# Tuning an antibody Fv against a DUF739 family protein

The target is a DUF739 family protein from Dialister.

Target sequence: MRGKERPKFKYDYLRGFIRENFETLANYASFLGISPSTLNDRLNGNTSFTQDDIYKTANFALDRKLTAAEVDLLFFNF

Starting antibody Fv, numbered sequentially along each chain: VH: QVQLVQSGAEVKKPGASVKVSCKASGYTFTKDSMHWVRQAPGQGLEWMGYINPRDGVAEYNQKFKDRVTMTRDTSTSTVYMELSSLRSEDTAVYYCARDDLKIRSFDYWGQGTLVTVSS VL: DVVMTQSPLSLPVTLGQPASISCRSSQSVLGSFGSNFLHWFQQRPGQSPRRLIYKASKRFSGVPDRFSGSGSGTDFTLKISRVEAEDVGVYYCSQSLHSPRTFGGGTKVEIK

Modelled complex:
Amino acid sequence: MRGKERPKFKYDYLRGFIRENFETLANYASFLGISPSTLNDRLNGNTSFTQDDIYKTANFALDRKLTAAEVDLLFFNF
Amino acid sequence: QVQLVQSGAEVKKPGASVKVSCKASGYTFTKDSMHWVRQAPGQGLEWMGYINPRDGVAEYNQKFKDRVTMTRDTSTSTVYMELSSLRSEDTAVYYCARDDLKIRSFDYWGQGTLVTVSS
Amino acid sequence: DVVMTQSPLSLPVTLGQPASISCRSSQSVLGSFGSNFLHWFQQRPGQSPRRLIYKASKRFSGVPDRFSGSGSGTDFTLKISRVEAEDVGVYYCSQSLHSPRTFGGGTKVEIK
């Protein structure tokens, strides 16, 4: 990464995870404690998912913790 | 104390429409999706679709897609299900059910609304 | 649509004895991250359905521990370890992984 550049992550797997475990984007937004428009900004790459967003997902979205590989797939996929 | 209170029984003629209400209380209305499930007399349960009260976006069972509309009013914490072009086969008890956003299962059910379609 | 097949359709049981209800799905309800999206509901005579078990084996708060669920993928079981009079009713399994959500045909538990 150089200067102000940052990677544009692909969220296709996260969108599938949301559909499977939360049904809708609005439900996942509620789970994160953010508005649906804020979630859309994150998914479109306009803003980044925060450490808190990722922590909540990794630890509380399922009845188990996500593995490091799963977190990478959901939030850090290119 | 989560409660889902539905509107009263309705009698309709074939070809009419019915609109059933479900008023939610005891939780943050916009937190969880609301589903509709019907049960014909002496039969099992059939899923009709859901609405997300936060944004009003709905998804319907394809069987009903052209005849069902789900809406909500956040100011009264109420969801509505409207079924049009009624047939005798639509005679059933219609339930609203809250789907817990994390569990993906119905944790609270309304008391049910009998809709009778007489030919 | 995913077909949910329950057996038996009718289950007469003696008070205090165990009961076992089978549910099979025509497609796996095991999600990509290891959760089974299979749930159980109880409908007592004249009442709305009520929650019992979610994600195959987890009891909702307030559900007696005589109810237990097990299974994965396509084959699931609800057990009542010691049937009580209040357990009379129809039990439904349901899947929430695939759209549309679908229910089993129900199992009627009666005291004989």

All structures and binding effects described here are computed predictions, not laboratory measurements.

## 1. Heavy-chain D55Y

Q: Heavy-chain D55, in CDR-H2, only grazes target A26. Should the D55Y mutant bind worse than the starting sequence?

A: No, it is predicted to bind better, and it becomes the parent sequence. The tyrosine lies against target A29, S30, S35 and P36 and hydrogen-bonds to the I34 backbone. Nearby, heavy-chain R54 gains contacts with target S30 and G33, and heavy-chain V57 with target A26. The ring probably covers a surface that the short aspartate cannot reach.

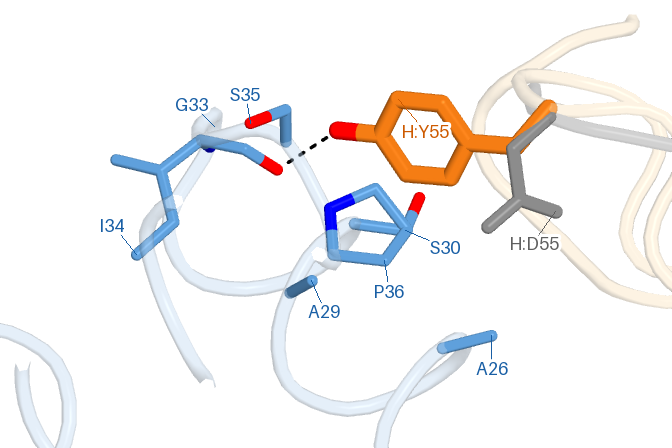
Heavy-chain D55Y near target A29, S30, I34 and P36, with the old binder laid onto the new pose, the old side chain gray, the new one orange and target residues blue. These views use one predicted model apiece and draw its polar contacts as dashes; only those that persist from model to model count as bonds in the text.

## 2. Heavy-chain K102R

Q: Heavy-chain K102, in CDR-H3, brushes the target from F60 to D63. Is it true that K102R would impair recognition?

A: Not true; predicted recognition stays steady, and the parent sequence keeps its lysine. Arginine rests on target F60, A61 and L62 and hydrogen-bonds to the L62 backbone, but these closer contacts bring no clear benefit.

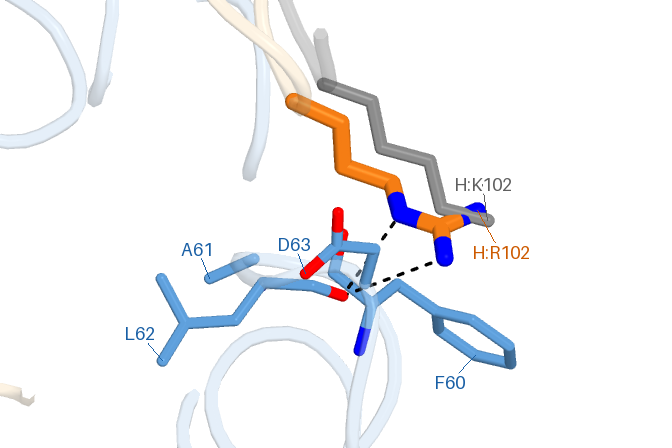
Heavy-chain K102R beside target F60, A61, L62 and D63.

## 3. Heavy-chain Y50W/R54S

Q: In CDR-H2, heavy-chain Y50 touches and hydrogen-bonds to target T24. Heavy-chain R54 lies against target S30 and G33, with a hydrogen bond to the S30 backbone. What is the verdict on Y50W/R54S?

A: Detrimental, by prediction, so neither substitution is kept. Tryptophan still touches T24 but loses the hydrogen bond, and serine makes no lasting contact. A new hydrogen bond from light-chain S32 to target E20 apparently fails to compensate. Either substitution could be responsible.

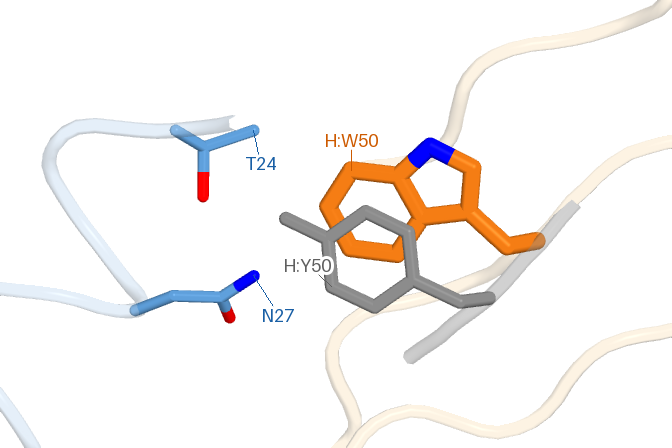
Heavy-chain Y50W beside target T24 and N27.

## 4. Heavy-chain R54Q/light-chain S32M

Q: Heavy-chain R54 contacts target S30 and G33, while light-chain S32, in CDR-L1, hydrogen-bonds through its backbone to target E20. Say we introduce R54Q/S32M. Gain, loss or no real change in binding?

A: A predicted gain, and both substitutions join the parent sequence. Glutamine touches and hydrogen-bonds to target S30. Methionine keeps the backbone bond and settles against target Y13, F17 and E20. Light-chain F33 also reaches target L66 and L73, and heavy-chain N52 meets target A26, although light-chain K55 loses a salt bridge to target D63. Flexible, nonpolar methionine plausibly suits the two aromatic rings, but its effect cannot be separated from the glutamine's.

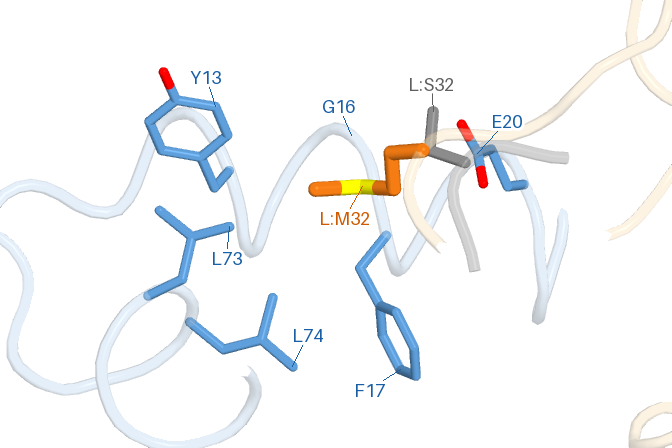
Light-chain S32M near target Y13, F17, E20 and L73.

## 5. Heavy-chain N52H/R104N

Q: Heavy-chain N52, in CDR-H2, touches target A26 and hydrogen-bonds to N27 and S30. Heavy-chain R104, in CDR-H3, touches target N21, hydrogen-bonds to the E20 backbone and forms a salt bridge with E23. Does N52H/R104N leave binding better or worse?

A: Far worse, according to the prediction, and the parent sequence stands. The mutant cannot be placed reliably on the target, so its contacts are unknown. Histidine may fit poorly into asparagine's hydrogen-bonding arrangement, though the change at heavy-chain 104 could also contribute.

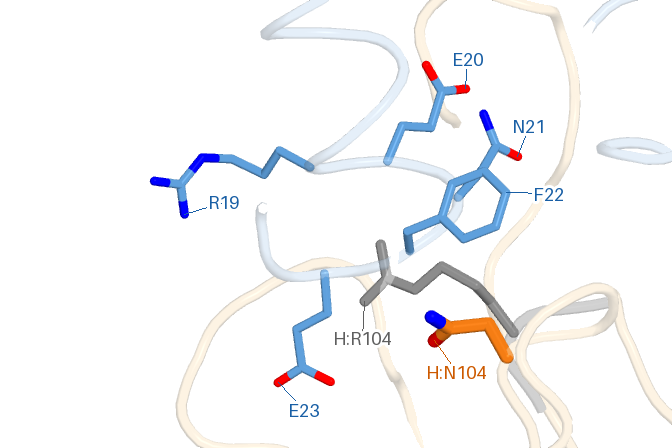
Heavy-chain R104N with target residues R19 through E23.

## 6. Heavy-chain Y50H

Q: Heavy-chain Y50 now simply rests on target T24. Should the Y50H mutant bind worse than the parent sequence?

A: No, it is predicted to bind far better, and Y50H is carried forward. Histidine sits against target E23, and heavy-chain E59 regains a salt bridge to target R19 seen in the starting design. A smaller polar ring may suit the acidic E23 and leave room for the neighboring charges to pair.

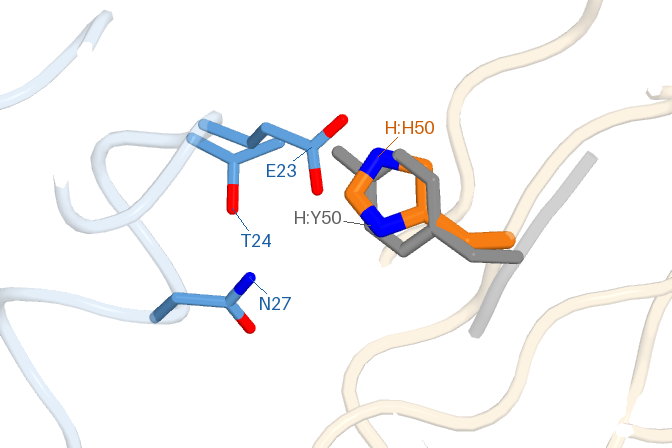
Heavy-chain Y50H beside target E23, T24 and N27.

## 7. Heavy-chain L101N/R104A

Q: In CDR-H3, heavy-chain L101 lies against target F22 and F31. Heavy-chain R104 now touches target N21 and F22 and hydrogen-bonds to the N21 backbone. Is it true that L101N/R104A would impair recognition?

A: Not true; predicted recognition improves, and both substitutions enter the parent sequence. Asparagine keeps the F22 contact and adds a hydrogen bond to the target A61 backbone, while alanine has no persistent contact. The new bond may anchor the loop, or removing arginine may ease crowding. Neither substitution can claim the credit alone, but the arginine is evidently dispensable in this setting.

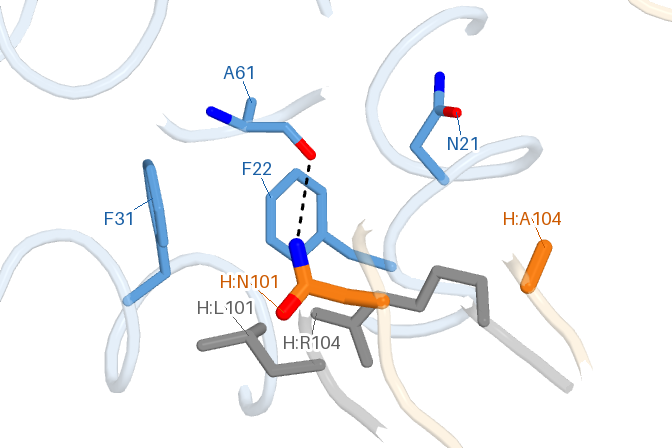
Heavy-chain L101N/R104A near target N21, F22, F31 and A61.

## 8. Heavy-chain K102R in the altered loop

Q: With its neighbors changed, heavy-chain K102 rests on target F60 and L62. What is the verdict on K102R here?

A: Neutral in the prediction, so lysine stays. Arginine touches L62 and hydrogen-bonds to its backbone but gives up F60, which may amount to an even trade.

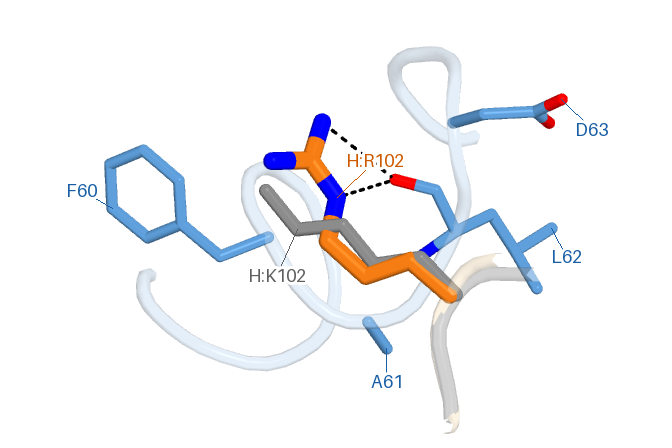
Heavy-chain K102R with target residues F60 through D63.

## 9. Heavy-chain N52Q/light-chain L97S

Q: Heavy-chain N52 hydrogen-bonds to target N27, S30 and the backbone of A26. Light-chain L97, in CDR-L3, leans on target E20. Say we introduce N52Q/L97S. Gain, loss or no real change?

A: A predicted loss, and the mutant is set aside. Glutamine touches the same residues but hydrogen-bonds only to S30. Serine leaves E20 and just skims target R19, and heavy-chain N101 loses its bond to target A61. Glutamine's extra length may misplace the amide, although losing the leucine could matter as much.

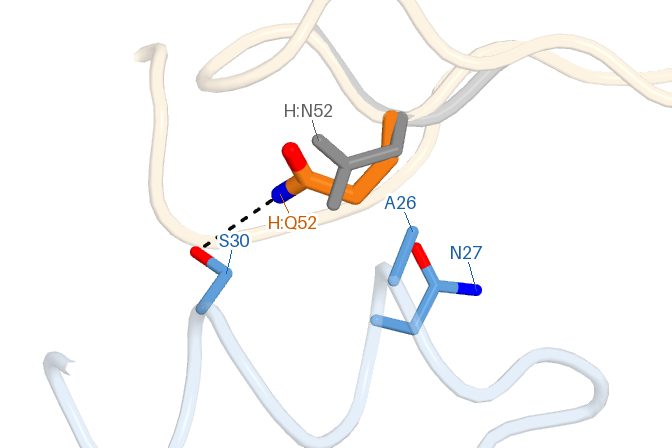
Heavy-chain N52Q beside target A26, N27 and S30.

## 10. Heavy-chain K102N

Q: Heavy-chain K102 still lies against target F60 and L62. Does K102N leave binding better or worse?

A: Worse, by prediction, so the parent sequence is unchanged. Asparagine makes only glancing contact with target F60 through D63, and the bond from heavy-chain N101 to target A61 disappears. Since arginine is tolerated here, the position seems to favor length, positive charge or both.

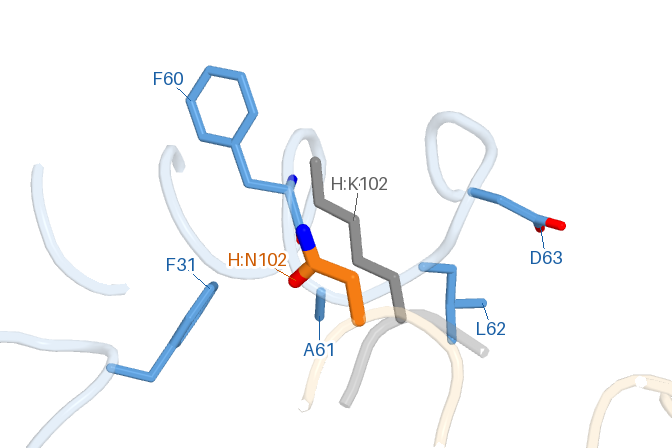
Heavy-chain K102N near target F31 and F60 through D63.

## 11. Light-chain F33D

Q: Light-chain F33, in CDR-L1, sits among target F17, L66, E70, L73 and L74. Should the F33D mutant bind worse than the parent sequence?

A: Yes, it is predicted to bind far worse, and phenylalanine stays. No dependable model of the complex emerges. The likely problem is that aspartate removes the ring from a largely hydrophobic patch and puts a negative charge near target E70.

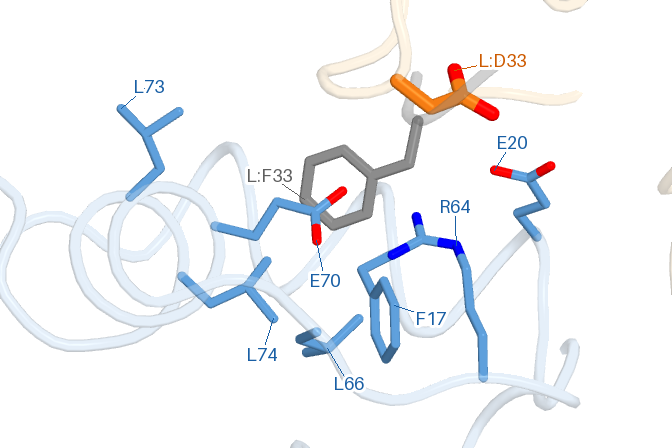
Light-chain F33D with target F17, L66, E70, L73 and L74.

## 12. Light-chain R101Y

Q: Light-chain R101, in CDR-L3, forms a salt bridge with target E23. Is it true that R101Y would impair recognition?

A: True, predicted recognition is severely impaired, and the substitution is dropped. The bound arrangement is too uncertain to show new contacts. Neutral tyrosine cannot replace the salt bridge, which may leave target E23 uncompensated beside the similarly charged heavy-chain D99. The ring might also fit badly.

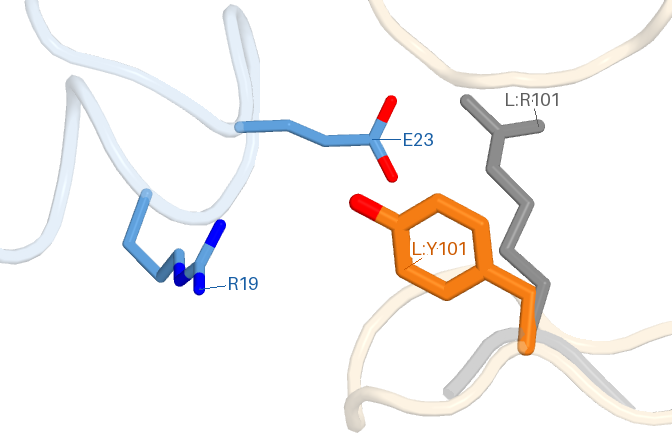
Light-chain R101Y near target R19 and E23, with the mutant laid onto the earlier design's pose.

## 13. Light-chain F33K/R101Y

Q: Light-chain F33 contacts the patch around target F17 and L73, and light-chain R101 pairs with target E23. What is the verdict on F33K/R101Y?

A: Strongly detrimental in the prediction, so the parent sequence stands. Again there is no trustworthy complex to inspect. Lysine seems a poor match for a mostly nonpolar patch, but R101Y alone already causes a large setback, so the cost of F33K is unknown.

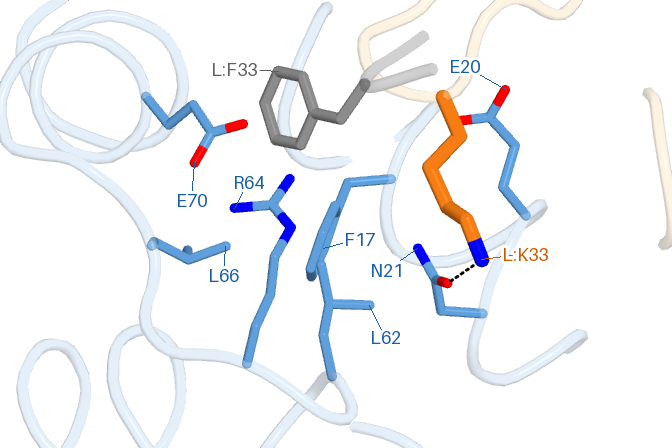
Light-chain F33K with target F17, L62, R64, L66 and E70.

## 14. Heavy-chain Y55F

Q: Heavy-chain Y55 covers target A29, S30, S35 and P36 and hydrogen-bonds to the I34 backbone. Say we introduce Y55F. Gain, loss or no real change?

A: No real change is predicted, and tyrosine is retained. Phenylalanine loses the hydrogen bond but covers the same surface and also touches target A26. This suggests that the ring, more than its hydroxyl, accounts for the benefit of D55Y.

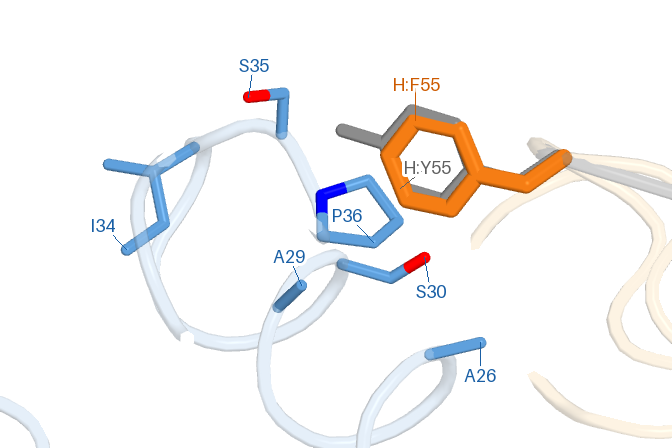
Heavy-chain Y55F beside target A26, A29, S30, I34, S35 and P36.

## 15. Heavy-chain S33Y

Q: Heavy-chain S33, in CDR-H1, makes only faint contact with target N27. Does S33Y leave binding better or worse?

A: Far worse, by prediction, and serine stays. The mutant yields no reliable binding geometry, so contacts cannot explain the result. There may simply be too little room for a large ring.

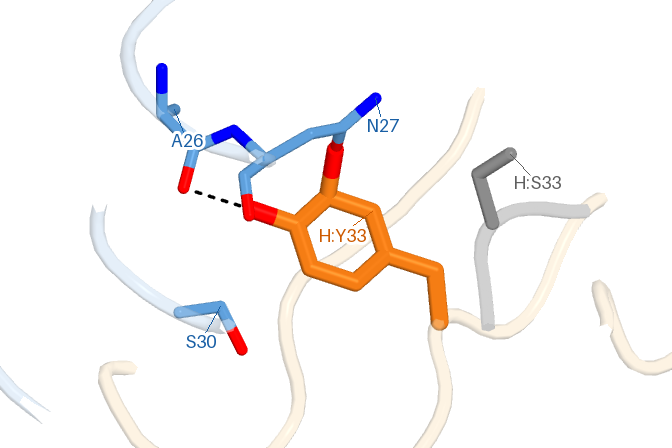
Heavy-chain S33Y with target A26, N27 and S30.

## What this target wants from a binder

The best design combines heavy-chain Y50H/R54Q/D55Y/L101N/R104A with light-chain S32M. Its interface is confidently modelled, and it is predicted to bind far better than the starting Fv.

Final sequence: VH: QVQLVQSGAEVKKPGASVKVSCKASGYTFTKDSMHWVRQAPGQGLEWMGHINPQYGVAEYNQKFKDRVTMTRDTSTSTVYMELSSLRSEDTAVYYCARDDNKIASFDYWGQGTLVTVSS VL: DVVMTQSPLSLPVTLGQPASISCRSSQSVLGMFGSNFLHWFQQRPGQSPRRLIYKASKRFSGVPDRFSGSGSGTDFTLKISRVEAEDVGVYYCSQSLHSPRTFGGGTKVEIK

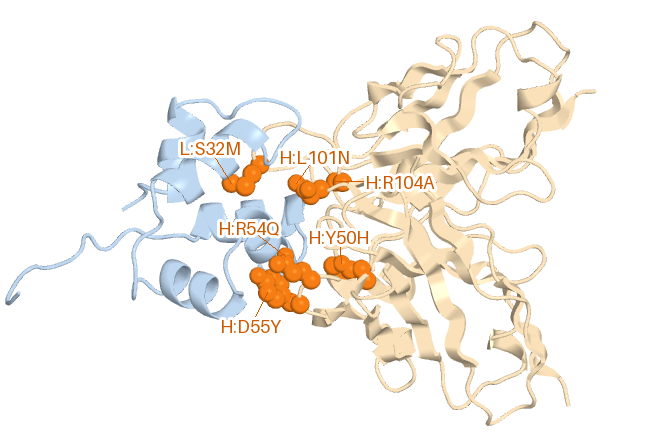
The whole final complex, with the target pale blue, the binder pale orange and side chains that differ from the start shown as orange spheres.

The predictions favor nonpolar contact at two sites. Light-chain F33, with M32 beside it, covers the patch around target Y13, F17, L66, L73 and L74. An aromatic ring at heavy-chain 55, either tyrosine or phenylalanine, covers the surface around target A29 and P36.

At target E23, they favor a positive partner in light-chain R101, along with histidine over tyrosine at heavy-chain 50. Further salt bridges join heavy-chain E59 to target R19 and light-chain K58 to target D63, though neither is tested directly. Heavy-chain 102 does best with a long, basic side chain against target L62. Amides at heavy-chain 52, 54 and 101 supply hydrogen bonds, but the evidence for each comes only from paired substitutions.

The predictions argue against aspartate at light-chain 33, tyrosine in place of light-chain R101, a short neutral side chain at heavy-chain 102 and a bulky ring at heavy-chain 33. They also suggest leaving heavy-chain N52 alone, since both mutants that replace it fare worse.